The target is a bacterial glyoxalase/bleomycin resistance protein/dioxygenase.

Target sequence: MKRFHIALAVANLDDSIADYSRRLGQPPSAIVPGKYAMWRTDLLNFSINETPAQAGQLRHVGFEDDSAAAYSSSVDVNGLEWELFSAAEQDARIVSTYGKAVRSTPL

Starting nanobody, numbered sequentially along its chain: QVQLVESGGGVVQPGRSLRLSCAASGSVSSIIRMGWYRQAPGKQRELVASIIIEHGVTNYADSVKGRFTISRDNSKNTMYLQMNSLKPEDTAVYYCYAEVRQWYGPFSGPNEIYWGQGTQVTVSS

This is the structural model for those sequences.
């Protein structure tokens, strides 16, 4: 496994980018203005989506793993979703979903 | 989108049973959890029971454990709540709910909650 993945819903993307960049010690690896941000550290793939009604909720967890052949997910016994994906697949899906709004280089 | 239609409510005497049904339609393959909440007059809405669709794991409020059973028909998009040994304290409007997978960005997002319109259950002499 390469990185543990955590995804949160947040109320305000820009405020959250400032807060989480300070906590994680680096700027985001990808930003989609008004919608999404993601950080890749050595051990963590941390992402946020601006969905004010769900702010503070854990969206899902999972693993970013370069050996993953395709995106997959499952639901655990507590109703939490677990995803498995490669960094390349995540980058491709960000571009496919958001297109030209992506402002950071892929990792 | 998911639509939920409840049925089976009514007026019964204490100690009797009722069975509630919740039929789901629309994007039903995206449902990850279904369940029941209830709300008595002047009270907050509270969870009664839930079931996770993928593996059938159930959860119950302490006040209904051993008396209520949530289940699902595997061949239909219908969930049931069997309510045995009903008490006056069970009097409430019962709402079916569904937690539905939603996509935000490249992967799943915060799930959406859909509610039925509610069905009245009254337990009285």
């Amino acid at each position: 496994m390469k990185r543990f993945h955590i995804a949160l819903a947040v109320a305000n993307l820009d405020d959250s980018i400032a807060d989480y960049s300070r906590r994680l010690g680096q700027p985001p690896s990808a930003i989609v203005p008004g919608k999404y941000a993601m950080w890749r550290t050595d051990l963590l793939n941390f992402s946020i989506n601006e969905t004010p009604a769900q702010a503070g909720q854990l969206r899902h967890v999972g693993f970013e793993d370069d050996s993953a052949a395709a995106y997959s997910s499952s639901v655990d016994v507590n109703g939490l979703e677990w995803e498995l994906f490669s960094a390349a697949e995540q980058d491709a899906r960000i571009v496919s979903t958001y297109g030209k709004a992506v402002r950071s280089t892929p990792l | 989108q998911v639509q939920l239609v409840e049925s089976g409510g009514g007026v019964v005497q204490p100690g009797r049973s009722l069975r509630l049904s919740c039929a789901a339609s629309g994007s039903v393959s995206s449902i990850i959890r279904m369940g029941w909440y209830r709300q008595a007059p002047g009270k907050q809405r509270e969870l009664v029971a839930s079931i996770i669709i993928e593996h059938g794991v159930t959860n119950y409020a302490d006040s209904v454990k051993g008396r209520f059973t949530i289940s699902r028909d595997n061949s239909k998009n219908t969930m049931y709540l069997q309510m045995n040994s009903l008490k006056p304290e069970d009097t409430a409007v019962y709402y079916c709910y569904a937690e539905v997978r939603q996509w935000y960005g490249p992967f799943s997002g915060p799930n959406e909650i859909y509610w039925g319109q509610g069905t009245q259950v009254t337990v009285s002499s």

All structures here were computed rather than measured, so every effect on binding is a prediction.

The first trial made the replacements H55N+Y104D, giving what was predicted to be a better binder. The starting design had no reliable placement on the target, but this variant had one. In the binder's CDR2, Asn55 hydrogen-bonded to the backbone of target Val75 and Asp76, a job that suits a small amide. In CDR3, Asp104 lay against target Asn49 and formed backbone hydrogen bonds with it and Arg59. An acidic residue may be welcome near that arginine, although neither replacement could be credited alone. Both were carried forward.

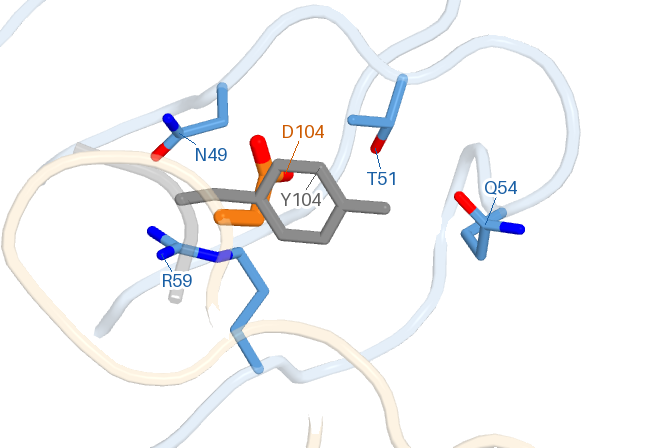
Y104D with target Asn49, Thr51, Gln54 and Arg59, showing the old side chain in gray, the new one in orange and target residues in blue. Only one of the repeated predictions is pictured each time, with dashes for its possible hydrogen bonds; the text goes by what most predictions agree on, which may be fewer bonds.

The second trial tested I52H, and its predicted effect on binding was strongly unfavorable. The binder's Ile52, in CDR2, had rested against Val77 and Asn78 in a target loop. With histidine there, the nanobody could no longer be placed with confidence. A flat, polar ring was presumably a poor substitute for a branched hydrocarbon beside a valine. Ile52 stayed.

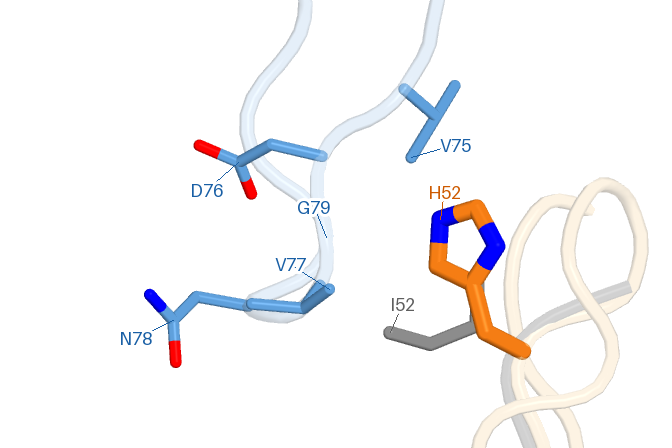
I52H with the target stretch from Val75 to Gly79.

Next came R33N+S108Q+P110N, predicted to bind much more loosely than the best design so far. In the binder, CDR1 Arg33 had hydrogen-bonded to the backbone of target Asn78. CDR3 Ser108 had made backbone hydrogen bonds with target Arg59 and His60 and further hydrogen bonds with His60 and Glu81, while Pro110 lay against Gln54 and Arg59. No dependable binding arrangement remained. Asparagine may have lacked arginine's reach, or glutamine may have crowded the serine's site, but the trial did not separate these possibilities.

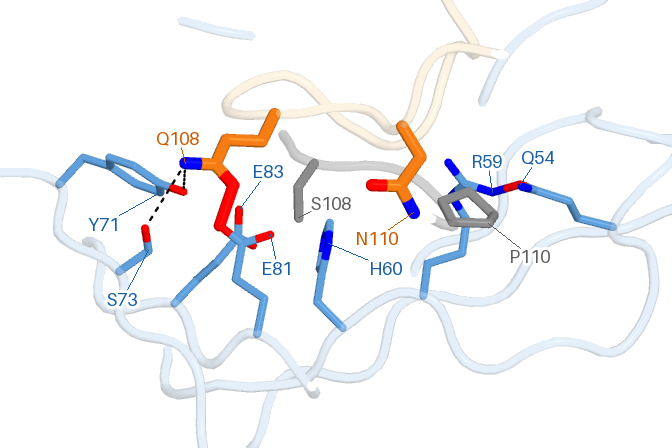
S108Q+P110N with target residues including Gln54, Arg59, His60 and Glu81.

R33M+D104T+G109Q was expected to impair binding severely, and it left the complex poorly defined. Methionine's side chain could not donate the hydrogen bond that the binder's Arg33 had offered the backbone of target Asn78. Threonine removed the negative charge of Asp104 near target Arg59, and glutamine added bulk where the binder's Gly109 had only grazed that arginine. Any of these could have contributed, and none was kept.

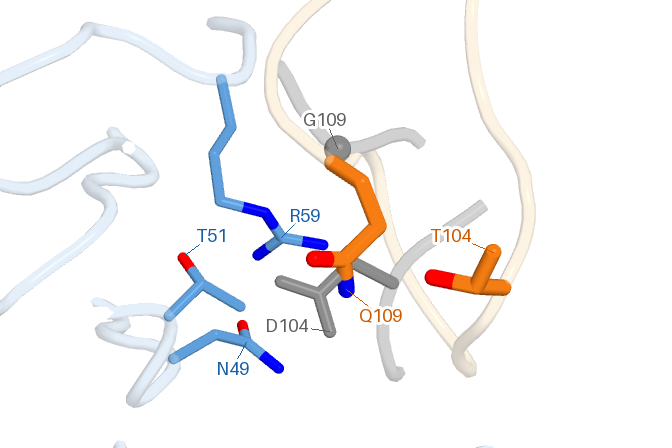
D104T+G109Q with target Asn49, Thr51 and Arg59.

The fifth trial, I52K+N55S+F107W, produced what was modeled as a far worse binder, with no clear position on the target. The binder's Phe107, in CDR3, had nestled among target His60, Tyr71, Glu83, Phe85, Gln90 and Arg93, with a backbone hydrogen bond to Arg59. Tryptophan may have been too large for that site. In CDR2, lysine put a charge where Ile52 had met target Val77, and serine may have been too short to repeat Asn55's hydrogen bonds.

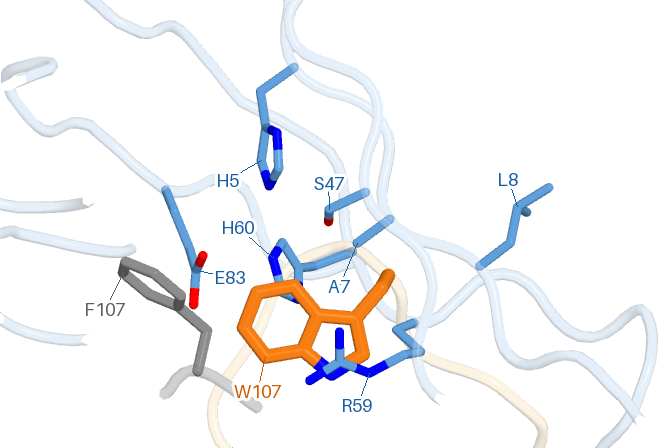
F107W with target residues including Arg59, His60 and Glu83.

For N55P+G105F+F107V, the computed effect was also strongly unfavorable, and no trustworthy complex emerged. Proline lacks the hydrogen-bond donors that the binder's Asn55 could present to the backbone of target Val75 and Asp76. Valine could cover little of the surface that Phe107 had occupied. Meanwhile, a large ring replaced the binder's Gly105, which had only brushed target Asn49, Thr97 and Tyr98. The loss could not be assigned to any one replacement.

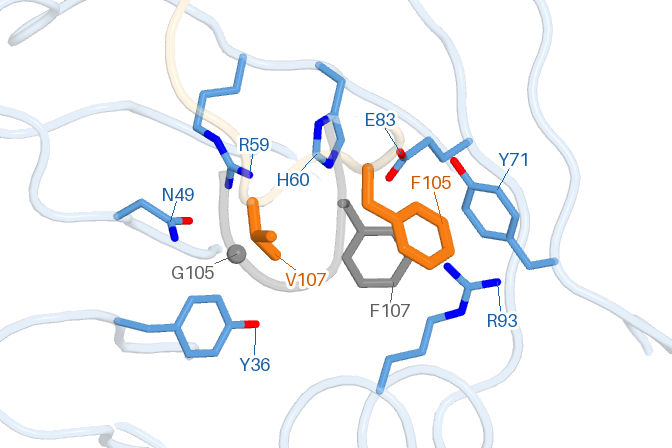
F107V+G105F with target residues including Tyr36, Asn49, His60, Tyr71 and Arg93.

G105L was evaluated alone, and the variant was expected to bind more loosely than the best design so far. The glycine's light contacts with target Asn49, Thr97 and Tyr98 gave way to an uncertain placement of the whole nanobody. Sparse contact evidently did not guarantee spare room. Glycine may have let CDR3 pass close to the target, or adopt a backbone shape difficult for other residues, and it was retained.

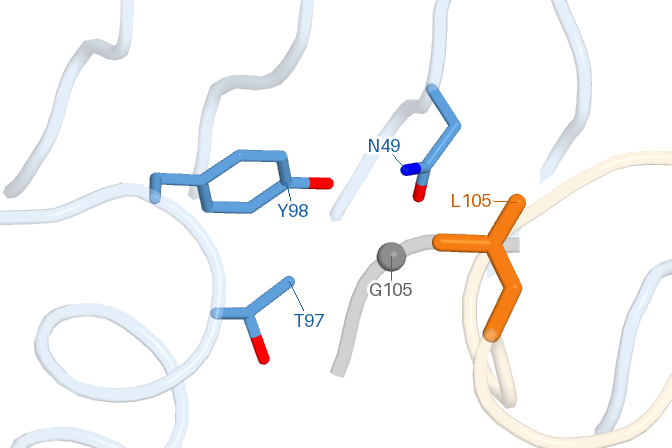
G105L with target Asn49, Thr97 and Tyr98.

W103D+S108G+P110G was predicted to weaken binding greatly. In the binder's CDR3, Trp103 had made only glancing contact with target Tyr71, Pro110 had leaned on Gln54 and Arg59, and Ser108 had hydrogen-bonded to His60 and Glu81. The variant had no convincing fit. Removing the serine's hydroxyl may have cost polar contacts, and the added glycines may have made the loop too flexible. The set was dropped.

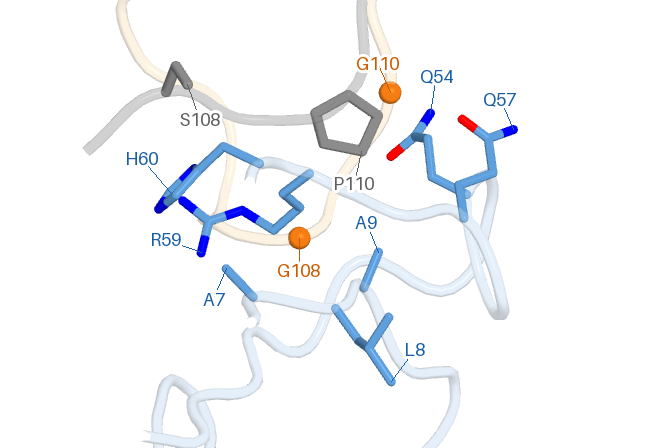
S108G+P110G with target residues including Gln54, Gln57, Arg59 and His60.

The ninth trial, D104E+G109S, gave what was expected to be a worse binder, again without a reliable placement. Glutamate kept the charge of the binder's Asp104 but lengthened a side chain that had sat against target Asn49. Serine restricted the backbone where the binder's Gly109 had skimmed target Arg59. Even chemically mild replacements could apparently upset this loop, though which one mattered was unresolved.

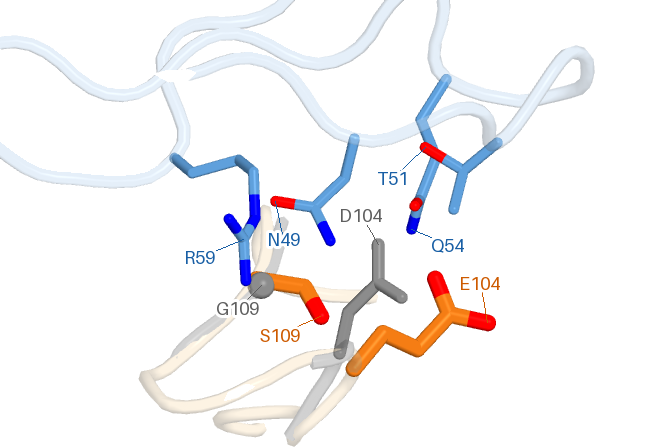
D104E+G109S with target Asn49, Thr51, Gln54 and Arg59.

The predicted effect of R101L+F107L was strongly unfavorable. The binder's Arg101, in CDR3, had lain against target Glu81 and formed a salt bridge with it, which uncharged leucine could not do. At binder position 107, leucine preserved hydrophobic character but gave up the broad ring that had met target Tyr71, Phe85 and their neighbors. The complex became uncertain, plausibly from either loss or both.

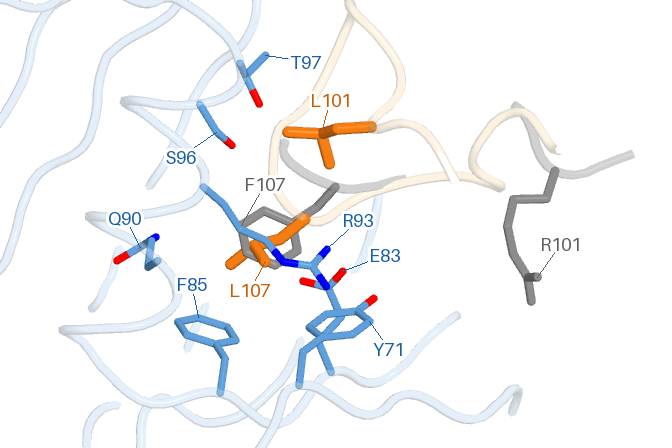
F107L+R101L with target residues including Tyr71, Phe85, Gln90 and Arg93.

D104E+F107L was then predicted to bind more loosely than the best design so far. The binder's Asp104 contacts at target Asn49 and Arg59, and Phe107's around Tyr71 and Phe85, had no dependable counterparts in the variant. The decline was milder than with R101L+F107L, hinting that Arg101's salt bridge mattered, although this comparison also involved a difference at position 104.

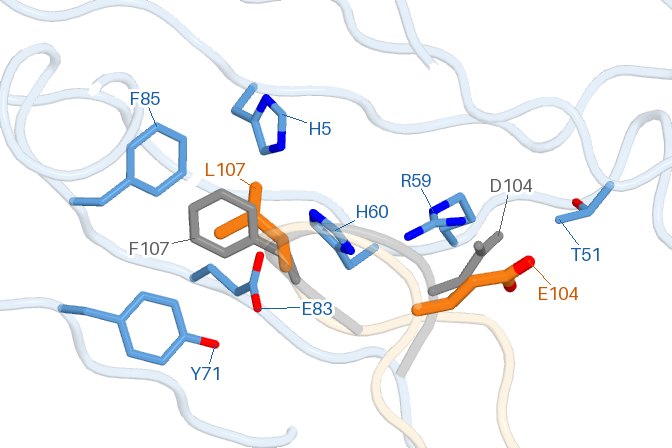
F107L+D104E with target residues including Thr51, Arg59, Tyr71 and Phe85.

Q102M+P110G+N111R, all in CDR3, was predicted to improve binding greatly. The binder's Asn111 had only grazed target Gly79, whereas the longer Arg111 hydrogen-bonded to its backbone. Met102 lightly touched target Gln54, where Gln102 had held no steady contact. Gly110 gave up the proline's packing against target Gln54 and Arg59, keeping just a slight contact with the latter.

Elsewhere, the binder's Asp104 traded its backbone hydrogen bond with target Arg59 for a salt bridge. Ser108 lost its backbone hydrogen bond to Arg59 and one of its links to His60. Releasing the rigid proline may have let the loop resettle, but no replacement was isolated. All three joined the best design so far.

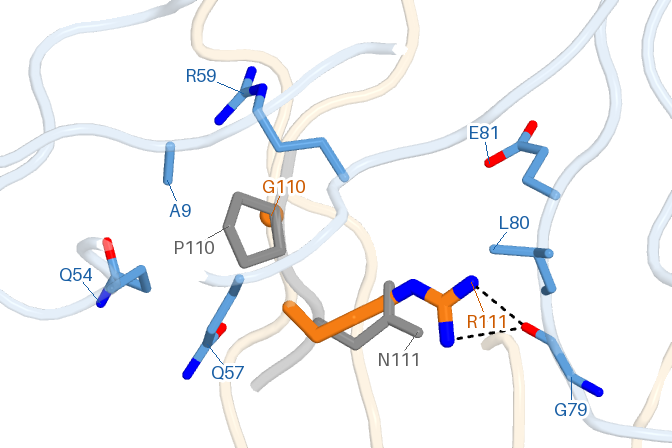
P110G+N111R with target residues including Gln54, Arg59, Gly79 and Glu81.

The thirteenth trial, I52T+R101Y+P106H, yielded what was predicted to be a far worse binder, lacking a well-defined position. The binder's Pro106, in CDR3, had fitted against target Tyr36 and the helical residues Arg93, Ile94 and Tyr98, a largely hydrophobic setting that seemed better suited to proline than to histidine. Threonine also reduced the nonpolar surface that Ile52 had offered target Val77, Asn78 and Gly79, and tyrosine could not reproduce Arg101's salt bridge with target Glu81.

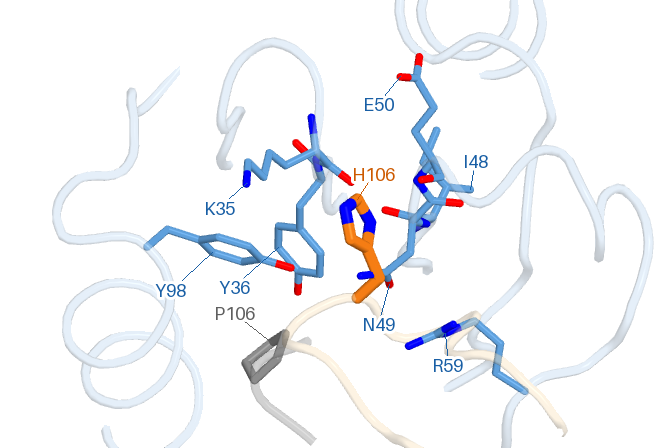
P106H with target residues including Tyr36, Asn49, Arg59 and Tyr98.

W103D was tested alone, and its computed effect was favorable. Neither tryptophan nor aspartate at this CDR3 position held a steady target contact, so direct contacts did not explain the gain. Nearby in the binder, Asp104 came to rest on target Thr51, Pro106 gained a backbone hydrogen bond with Arg93, and Phe107 reached Glu89, while Ser108 lost its backbone hydrogen bond to His60. The effect may have come through loop shape.

Asp103 was carried forward. Both W103D and P110G had belonged to the rejected eighth trial, which cast suspicion on S108G, though the surrounding sequence had since changed.

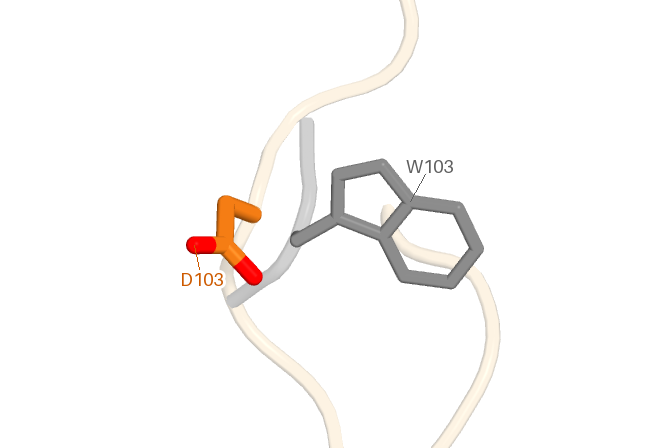
W103D, with no target residue close enough to be drawn.

N55R+P106R+F107L was expected to bind much more loosely than the best design so far and could not be positioned reliably. Arginine was far longer than the binder's Asn55, which had hydrogen-bonded to the backbone of target Val75 and Asp76. Replacing the binder's Pro106 put a positive charge at a site beside target Arg93, and leucine again removed Phe107's ring from among target Tyr71, Phe85 and the helix. Each was a plausible contributor.

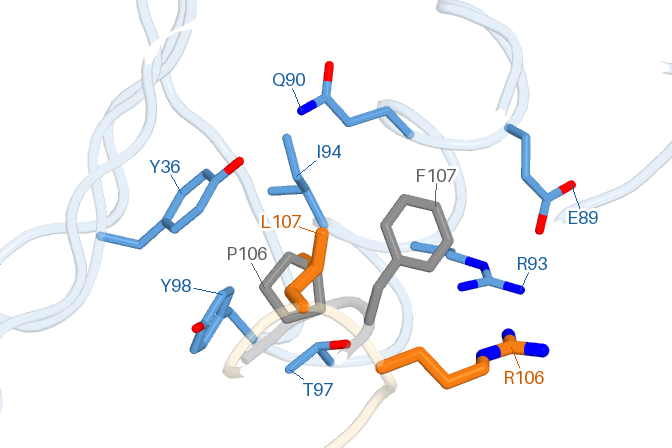
F107L+P106R with target residues including Tyr36, Gln90, Arg93, Ile94 and Tyr98.

V57F+P106T+E112A was predicted to impair binding severely, although the modeled complex remained interpretable. In the binder's CDR2, Phe57 lay against target Val77 as Val57 had. Thr106 hydrogen-bonded to target Arg59 but lost the proline's packing on Tyr36, Arg93, Ile94 and Tyr98 and its backbone hydrogen bond to Arg93. In CDR3, Ala112 lost Glu112's faint contact with target Gln54. The binder's Met102 also left Gln54, and Asp104 lost its backbone hydrogen bond to target Asn49 and its contact with Thr51. The new hydrogen bond apparently could not offset these losses, and the set was discarded.

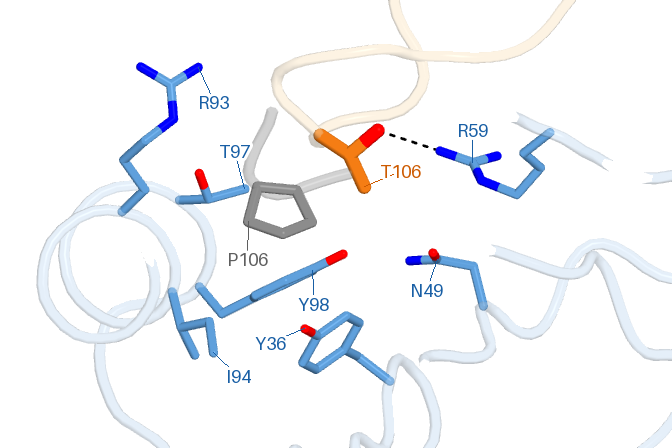
P106T with target residues including Tyr36, Arg59, Arg93, Ile94 and Tyr98.

The best design overall carried H55N+Q102M+W103D+Y104D+P110G+N111R. It had a confidently modeled interface and was predicted to bind far better than the start.

Final sequence: QVQLVESGGGVVQPGRSLRLSCAASGSVSSIIRMGWYRQAPGKQRELVASIIIENGVTNYADSVKGRFTISRDNSKNTMYLQMNSLKPEDTAVYYCYAEVRMDDGPFSGGREIYWGQGTQVTVSS

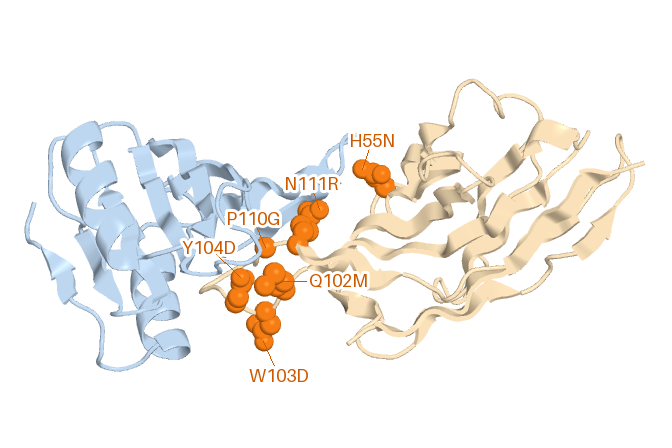
The whole final complex, with the target in pale blue, the binder in pale orange and side chains that differ from the start as orange spheres.

The predictions favored a binder whose CDR3 set a compact Pro106 against target Tyr36, Arg93, Ile94 and Tyr98, and an aromatic Phe107 against Tyr71, Phe85, Glu89, Gln90 and Arg93. Around these they favored complementary charges, with the binder's short, acidic Asp104 at target Arg59 and basic Arg101 at Glu81. The small, polar Ser108 linked to target Arg59, His60, Glu81 and Glu83. Along the target's Val75 to Gly79 stretch, the preferred design supplied hydrophobic side chains from Ile32, Ile52 and Val57, and hydrogen bonds to the target backbone from Arg33, Glu54, Asn55 and Arg111.

The clearest things to avoid in the binder, each predicted from a single replacement, were histidine at 52 and a bulky leucine in place of Gly105, while aspartate was preferred to tryptophan at 103. More tentatively, since the evidence came from combined replacements, the predictions argued against resizing Phe107, replacing Pro106 or Ser108, lengthening Asp104, or removing the charge of Arg101.